The target is a ubiquitin-like domain from a bdelloid rotifer protein. The site lies where the strands carrying V6 to C8 and E14 to K17 meet the end of a helix, Q29 to F32, forming a hydrophobic patch ringed by charges.

Target sequence: MVKVWVQCDKNTSEKIKIGPDSDIDDLKQKIFGKADKGKYQATYKGHVLRPSAKVPQDTTDETSIIFSKIGDGPTPGL

The binder is a nanobody, numbered sequentially along its chain, that starts as: QVQLQESGGGLVQAGGSLRLSCAASGNTDDLYSMGWYRQAPGKEREFVAAILLRIRTDYADSVKGRFTISRDNAKNTVYLQMNSLKPEDTAVYYCASIGDDYWGQGTQVTVSS

Folding the sequences together gives this model.
């Protein structure tokens, strides 16, 4: 198990435990569940992470993986 | 291994309130996201409310403004405060761990007209 810093939108980041070989799809499933994981996009250091990408191992509380709900996010016209 | 146990269900008149509790026991440290689901007879189980990453709340449109999900991390307990209850809220309510697929046995909520 490794620890990774994550957050939803601009909420406070959280440190969670996940398997060391996890990809972004596994992380989404852990947080949002199998049915809803597809509704979220992961961004890290300004880059969208594909579901098959490995979970970054250099996250911090100030530089976390950010999940945003696709289509319903904080989009006042975005 | 995690066990989830719901409580607080019962019979209530329309317009009334109930508070459901979901106590988690076992290896609970990794329960980052928790939710409430419900199933009325002859219907599919539907989402009611979730608390994601211990803080972000999400609600089904049908319960927004009437139901509030909250969490007491020290007690490993998730709550569903249900206000302004309607007969269509009648269902078995299930607590679940999101992402880990642990489910409680359910608690019956019956709202009489």
């Amino acid at each position: 198990m490794v620890k990774v810093w994550v957050q939803c939108d601009k909420n406070t980041s959280e440190k969670i435990k996940i398997g060391p070989d996890s990809d972004i799809d596994d992380l989404k499933q852990k947080i949002f569940g199998k049915a809803d994981k597809g509704k979220y996009q992961a961004t890290y250091k300004g880059h969208v992470l594909r579901p098959s990408a490995k979970v970054p191992q250099d996250t911090t509380d100030e530089t976390s993986i950010i999940f945003s709900k696709i289509g319903d996010g904080p989009t006042p016209g975005l | 291994q995690v066990q989830l146990q719901e409580s607080g269900g019962g019979l209530v008149q329309a317009g009334g309130s109930l508070r459901l509790s979901c106590a988690a026991s076992g290896n609970t440290d990794d329960l980052y996201s928790m939710g409430w689901y419900r199933q009325a007879p002859g219907k599919e189980r539907e989402f009611v409310a979730a608390i994601l990453l211990r803080i972000r709340t999400d609600y089904a449109d049908s319960v927004k403004g009437r139901f509030t999900i909250s969490r007491d991390n020290a007690k490993n307990t998730v709550y569903l405060q249900m206000n302004s209850l309607k007969p269509e809220d009648t269902a078995v309510y299930y607590c679940a761990s999101i992402g880990d697929d642990y489910w409680g046995q359910g608690t019956q909520v019956t709202v009489s007209s």

All structures and outcomes here come from computational prediction, and real binding may differ. At the start, the binder's CDR1 (positions 30 to 33 here) faces the helix and K17, CDR2 (52 to 58) reaches from the hydrophobic patch to D9 and K69, and CDR3 (98 to 100) meets the helix end. Each variant is made from, and compared with, the best design so far.

Binder Y32 packs on target I16 and K30 and hydrogen-bonds to the K17 backbone, while binder L53 lies against target V6, Q7, C8 and I31. Is the Y32N, L53Y variant predicted to bind more strongly? No, it appears far weaker, and no reliable pose emerges. Asparagine offers little packing surface and tyrosine may crowd the leucine's site, but either could be responsible.

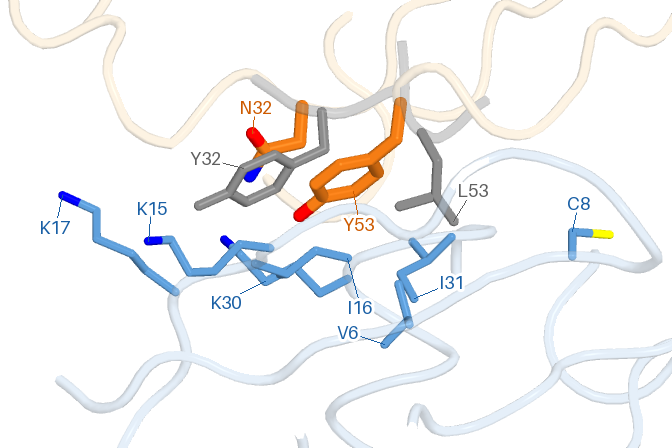
L53Y and Y32N near target V6, C8, I16, K17, K30 and I31, with old side chains gray, new ones orange and target residues blue. Only one of the repeated predictions is pictured each time, with dashes for its possible hydrogen bonds; only those that persist from model to model count as bonds in the text.

What verdict would you give Y32D with D58N, replacing that same tyrosine and the aspartate paired with target K69? Strongly unfavourable; predicted binding drops and the placement becomes uncertain. The pair plausibly costs both hydrophobic packing and a salt bridge.

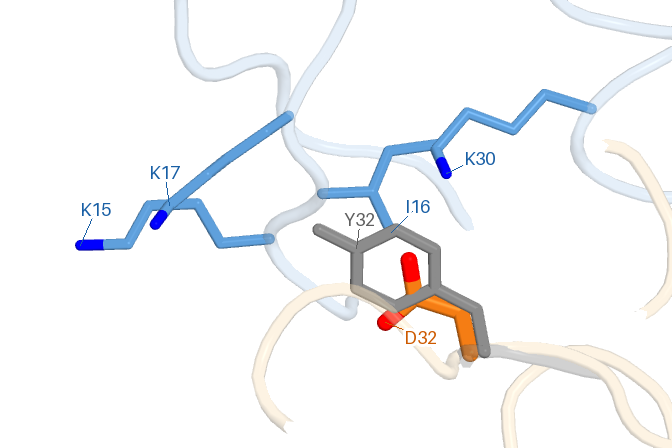
Y32D beside target K15, I16, K17 and K30.

L53A alters the leucine on the hydrophobic patch, and G99H a glycine that only grazes target Q29, K30 and G33. How would you rate them? Very harmful, most likely, as the model finds no dependable pose. Alanine may leave a hollow, while histidine adds bulk beside the helix.

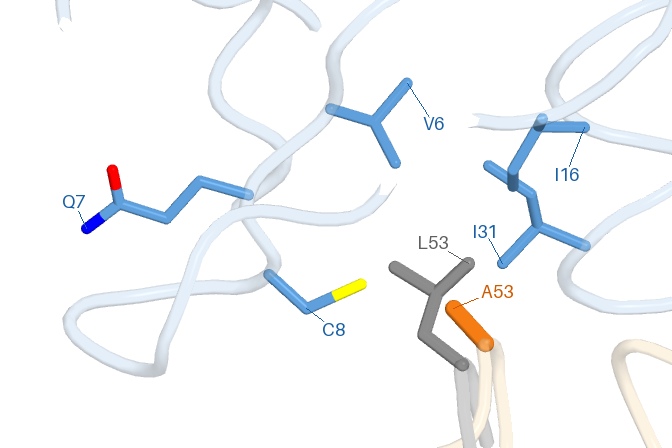
L53A among target V6, Q7, C8, I16 and I31.

Y32R changes the tyrosine on target I16 and K30, and L52T a leucine resting on target F32. Is this variant predicted to bind more strongly? No, it appears much weaker, without a settled pose. Arginine would bring positive charge near two target lysines, and threonine would probably cover F32 poorly.

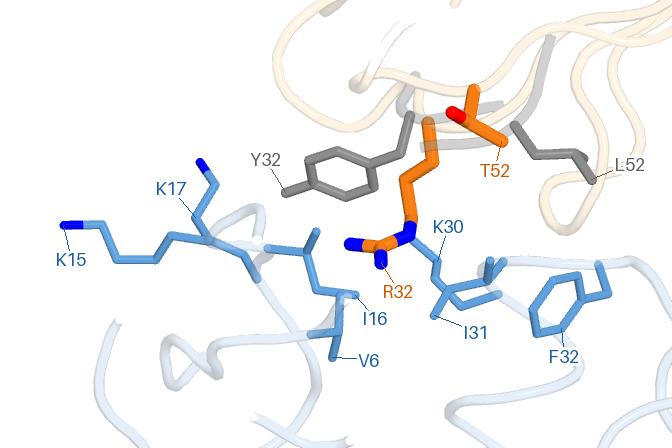
Y32R and L52T laid onto the earlier design's pose, near target I16, K17, K30, I31 and F32.

Binder L31 has no steady target contact, and I55 just brushes target N11. What is your verdict on L31I with I55T? Favourable; predicted binding goes up, and both substitutions carry forward. T55 packs on N11 and hydrogen-bonds to it, while the binder's new I31 still makes no steady contact. Binder D30 gains a backbone hydrogen bond to target K30, and L53 reaches target E14, although R56 comes close to the like-charged target K69. A hydroxyl meeting a polar loop is the likeliest explanation, but an indirect effect of L31I remains possible.

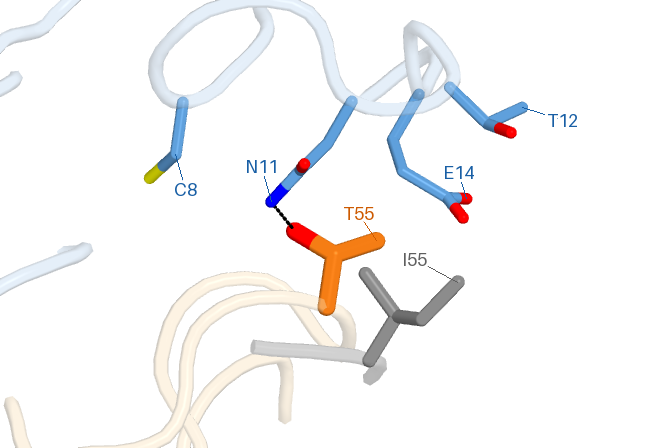
I55T with target C8, N11, T12 and E14.

How would you rate Y32N with T55I, changing the tyrosine on target I16 and K30 and the threonine bonded to target N11? Very harmful, most likely; the model cannot place the binder with confidence. Since the starting design holds a pose with I55, suspicion falls mainly on losing the tyrosine.

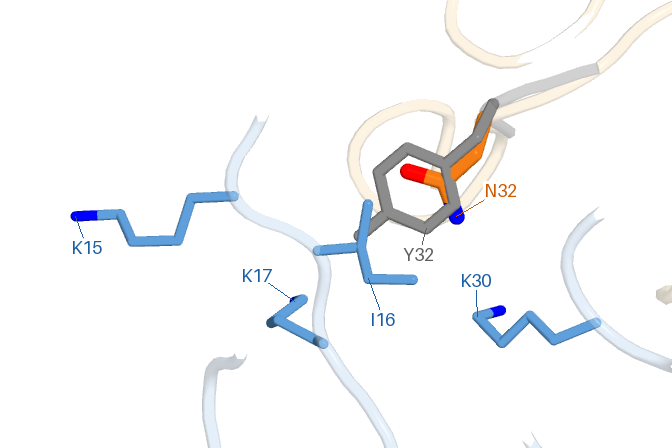
Y32N beside target K15, I16, K17 and K30.

Binder D30 forms a salt bridge with target K17 and a backbone hydrogen bond to K30, and L53 now spans the patch out to target E14. Is D30Y with L53E predicted to bind more strongly? No, it appears far weaker, and its pose is unresolved. One substitution removes a charge partner, and the other would probably bury a carboxylate near the acidic E14.

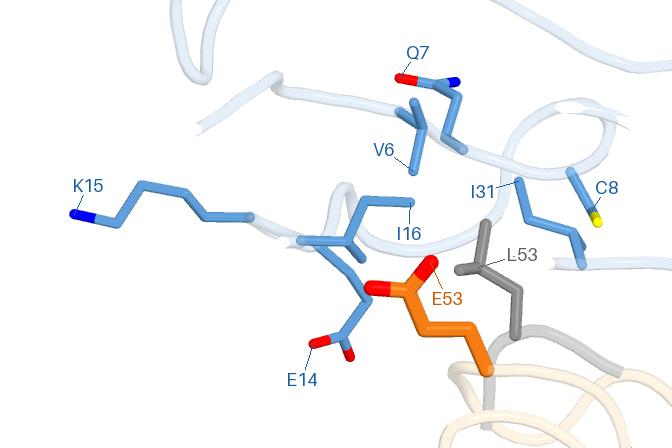
L53E laid onto the earlier design's pose, among target V6, C8, E14, I16 and I31.

What verdict would you give Y32L with G99A, at the tyrosine bonded to the target's K17 backbone and the glycine skimming the helix? Unfavourable; predicted binding goes down. L32 still packs on target I16 and K30 but cannot make that hydrogen bond. A99 touches K30, which loses its salt bridge to binder D100 and its backbone hydrogen bond with D30. Hydrophobic bulk seems to replace only part of what tyrosine does, and even a methyl at 99 may disturb the lysine.

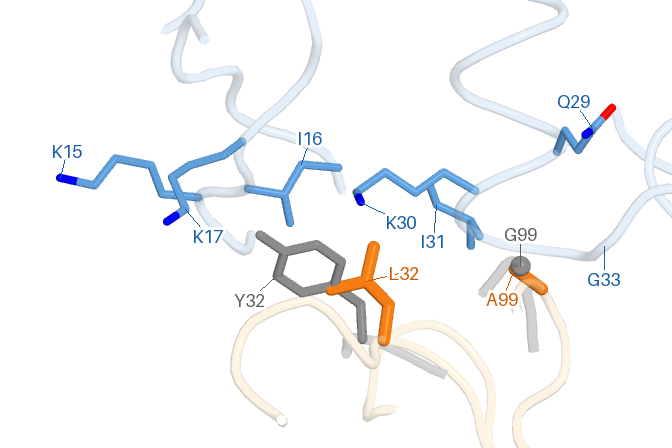
Y32L and G99A with target I16, K17, Q29, K30, I31 and G33.

Binder D30 pairs with target K17, and S33 hydrogen-bonds to the backbone of target I31. How would you rate D30E with S33V? Very harmful, most likely, with no trustworthy pose. Glutamate keeps the charge but lengthens its reach, and valine has no hydroxyl to offer the backbone; their effects cannot be separated.

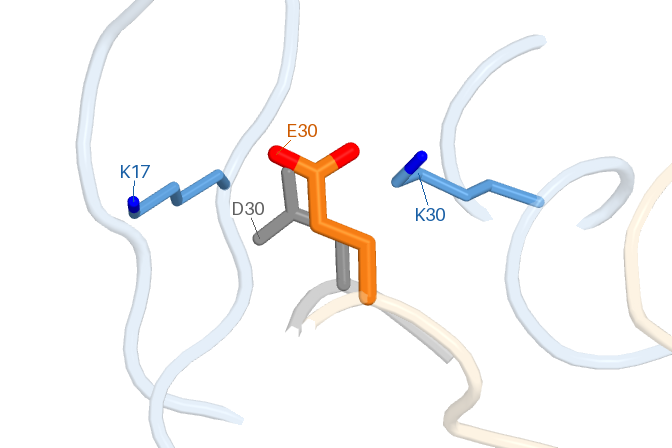
D30E near target K17 and K30.

Binder L52 rests on target F32. R56 packs on target C8 and K69 and forms salt bridges with D9 and D72, though K69 shares its charge. Is L52Y with R56Y predicted to bind more strongly? Yes, it appears to, and both substitutions are kept. Y52 covers target I31 as well as F32, and Y56 packs on C8 and Y40. Broader aromatic packing and relief of the repulsion may together outweigh the lost salt bridges and the lost packing of L53 on E14 and T55 on N11.

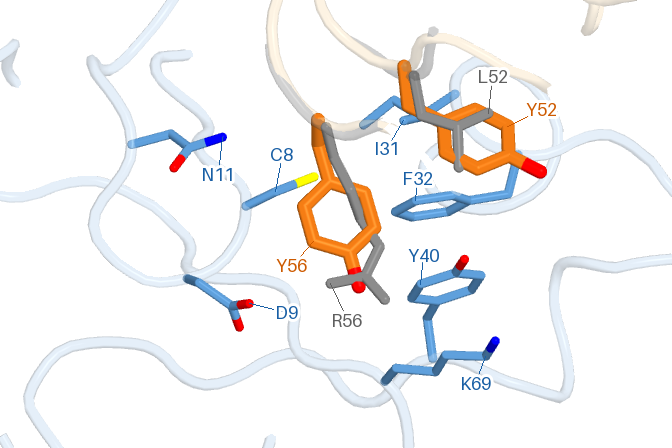
R56Y and L52Y with target C8, D9, I31, F32, Y40 and K69.

What is your verdict on Y52L with T55I, at the tyrosine over target I31 and F32 and the threonine bonded to target N11? Strongly unfavourable; predicted binding falls a long way. L52 reaches only F32, I55 hardly meets N11, and Y56 loses target Y40. Keeping Y56 is not enough, which suggests that these CDR2 residues work together.

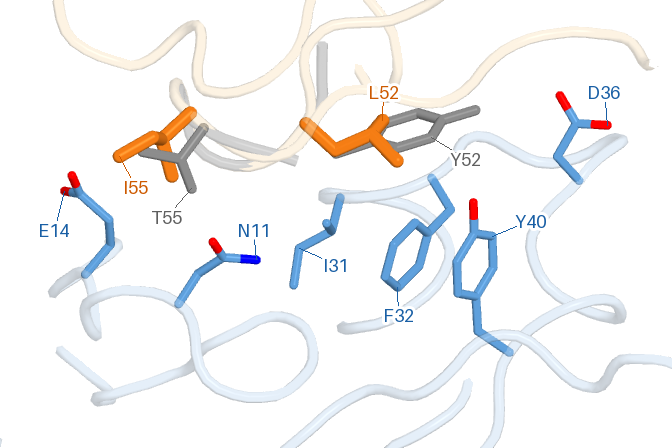
Y52L and T55I with target N11, I31, F32 and Y40.

Binder L53 now packs on target V6, Q7 and I31, and G99 still lies lightly against the helix end. How would you rate L53E with G99I? Very harmful, most likely; no convincing pose is found. Charge on a hydrophobic patch and a branched side chain in a tight spot are both plausible causes.

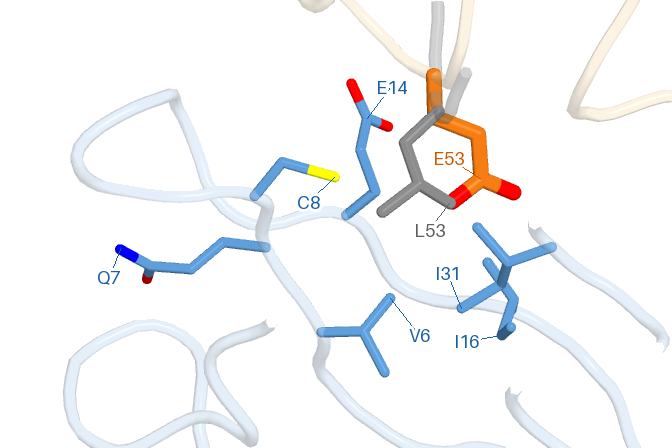
L53E laid onto the earlier design's pose, near target V6, Q7, C8, E14 and I31.

Y32V and S33R change the neighbours that hydrogen-bond to the target backbone at K17 and I31. Is this variant predicted to bind more strongly? No, it appears far weaker. V32 packs on target I16, K30 and I31, R33 packs on F32 and bonds to its backbone, and binder R54 gains packing and a backbone hydrogen bond with target E14. Yet both original hydrogen bonds go, along with the salt bridges of binder D30 and D100 and the packing of I98 on F32. The new contacts seem to come from a shifted, poorer fit.

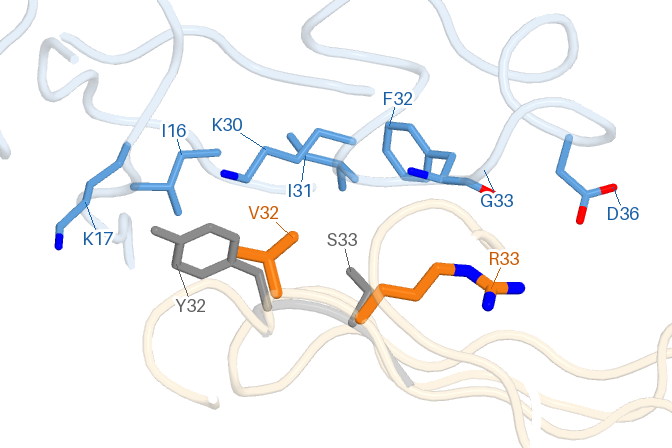
Y32V and S33R with target I16, K17, K30, I31 and F32.

What verdict would you give Y52W with L53N, at the two residues sharing target I31? Strongly unfavourable; predicted binding drops, leaving no well-defined pose. Tryptophan may be too large, and asparagine is probably too polar for the surface around target V6.

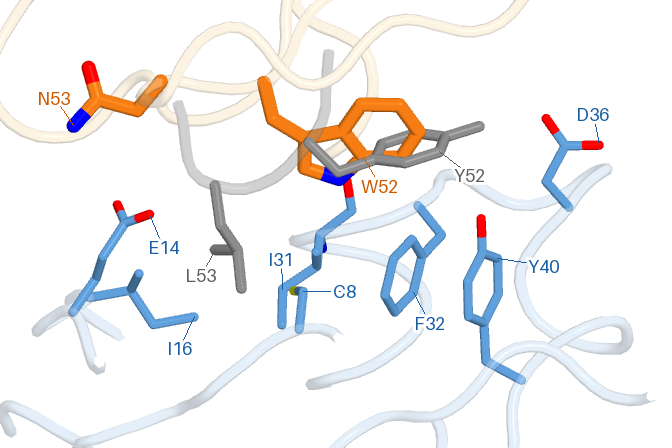
Y52W and L53N with target C8, I16, I31, F32 and Y40.

How would you rate S33T with G99H, at the serine bonded to target I31 and the glycine beside target K30? Very harmful, most likely. T33 preserves the hydrogen bond and binder R54 gains packing on target E14, but H99 presses on K30 and the salt bridge from binder D100 disappears. This echoes G99A and points toward position 99, though the threonine may contribute.

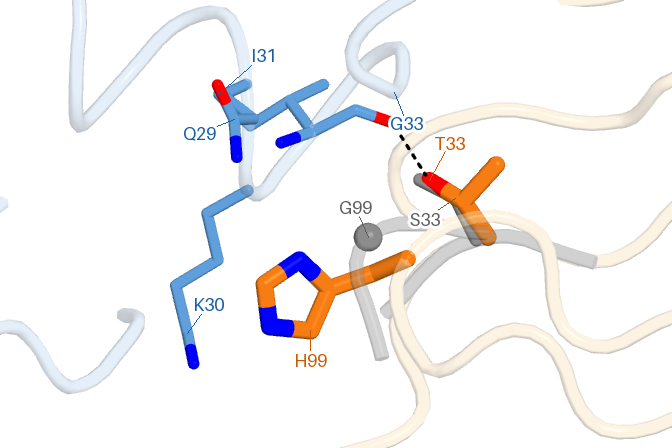
G99H and S33T with target Q29, K30, I31 and G33.

Binder Y52 covers target I31 and F32, and Y56 covers target C8 and Y40. Is Y52T with Y56D predicted to bind more strongly? No, it appears much weaker, and the binder has no clear placement. Both rings give way to small polar groups, and the aspartate may also be repelled by target D9.

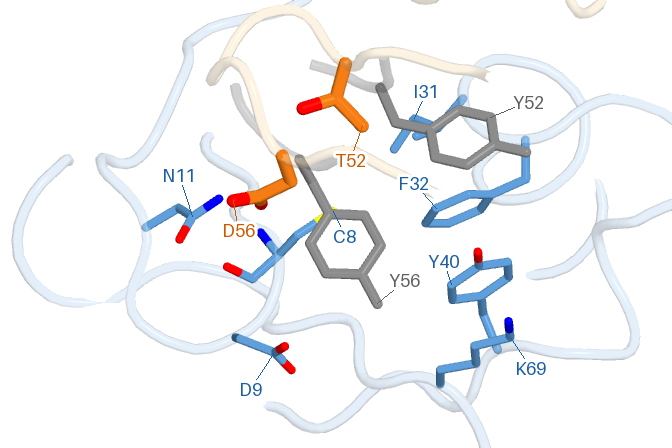
Y56D and Y52T laid onto the earlier design's pose, near target C8, D9, I31, F32 and Y40.

What is your verdict on S33I with Y52I, replacing the serine that bonds to target I31 and the tyrosine that packs on it? Strongly unfavourable; predicted binding falls sharply. Both isoleucines pack on target F32 and neither engages I31. Binder R54 picks up target E14, but I98 loses F32 and D100 loses K30. Extra hydrocarbon around F32 apparently displaces existing contacts.

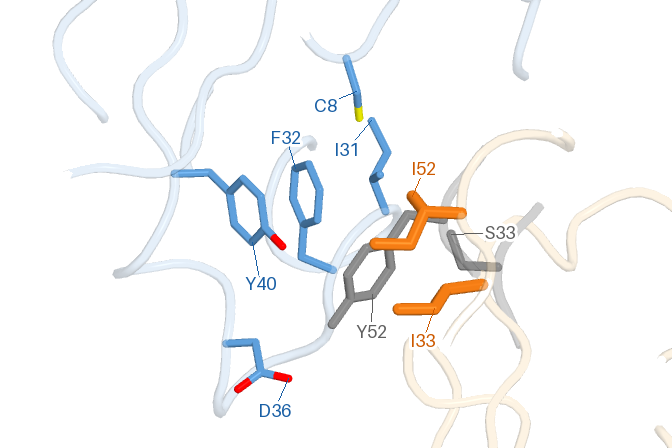
Y52I and S33I with target C8, I31, F32, D36 and Y40.

How would you rate D30Y with G99H, at the aspartate paired with target K17 and the glycine at the helix end? Very harmful, most likely. Y30 merely packs on K17, H99 packs on target Q29 and K30, and binder D100 again loses its salt bridge. Packing seems a poor exchange for charge pairing with these lysines.

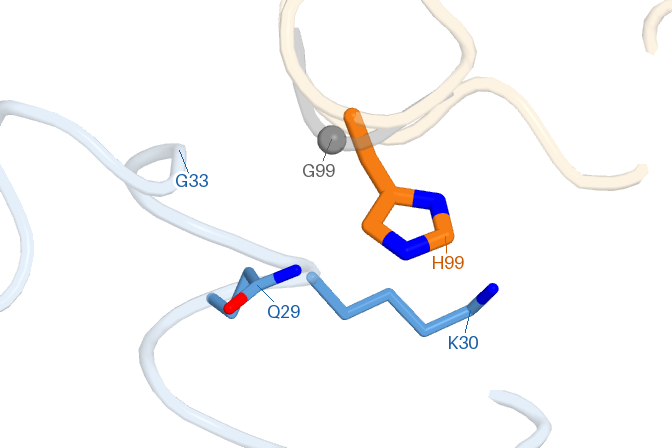
G99H beside target Q29, K30 and G33.

Binder T55 hydrogen-bonds to target N11, and Y56 lies on target C8 and Y40. Is T55R with Y56T predicted to bind more strongly? No, it appears far weaker, with no reliable pose. Arginine may be too long for the threonine's bond, while threonine at 56 would give up most of the ring's packing.

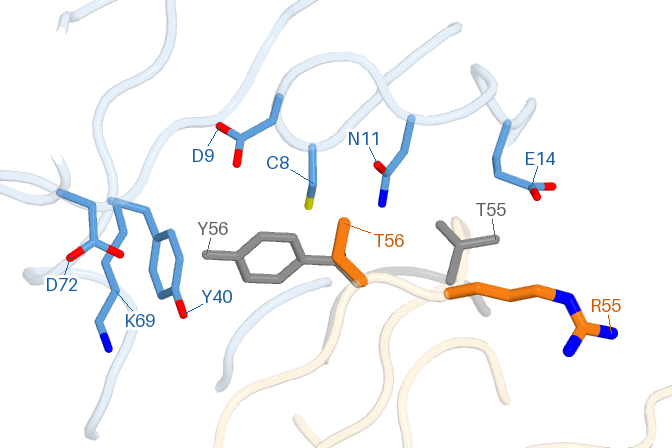
Y56T and T55R laid onto the earlier design's pose, near target C8, D9, N11, E14 and Y40.

The best design overall carries L31I, L52Y, I55T and R56Y. It is predicted to bind far better than the start, with a confidently modelled interface.

Final sequence: QVQLQESGGGLVQAGGSLRLSCAASGNTDDIYSMGWYRQAPGKEREFVAAIYLRTYTDYADSVKGRFTISRDNAKNTVYLQMNSLKPEDTAVYYCASIGDDYWGQGTQVTVSS

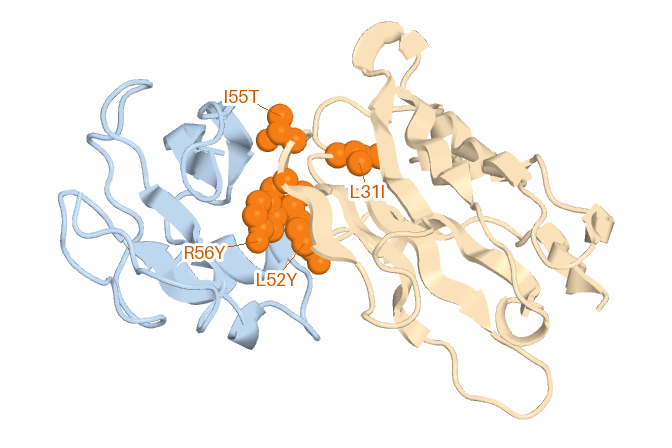
The whole final complex, with the target pale blue, the binder pale orange and the side chains that differ from the start as orange spheres.

What, then, does this target want? Because substitutions came in pairs, the preference at any one position is an inference. The predictions favour a hydrophobic core of binder L53 on target V6, Q7 and I31, and I98 on target F32, flanked by tyrosines: Y52 over target I31 and F32, Y56 over C8 and Y40, and Y32 over I16 and K30, where it also bonds to the K17 backbone. They favour small hydroxyl side chains at 33 and 55, for the target's I31 backbone and N11. Around the rim they favour complementary charges, with binder D30, D58 and D100 meeting target K17, K69 and K30, and R54 meeting E14.

The predictions argue against shrinking, enlarging or polarising L53, replacing the tyrosines, giving up the acids that face lysines, and putting bulk at 33. They also favour leaving glycine at 99, since every posed variant with a side chain there loses the neighbouring salt bridge to target K30.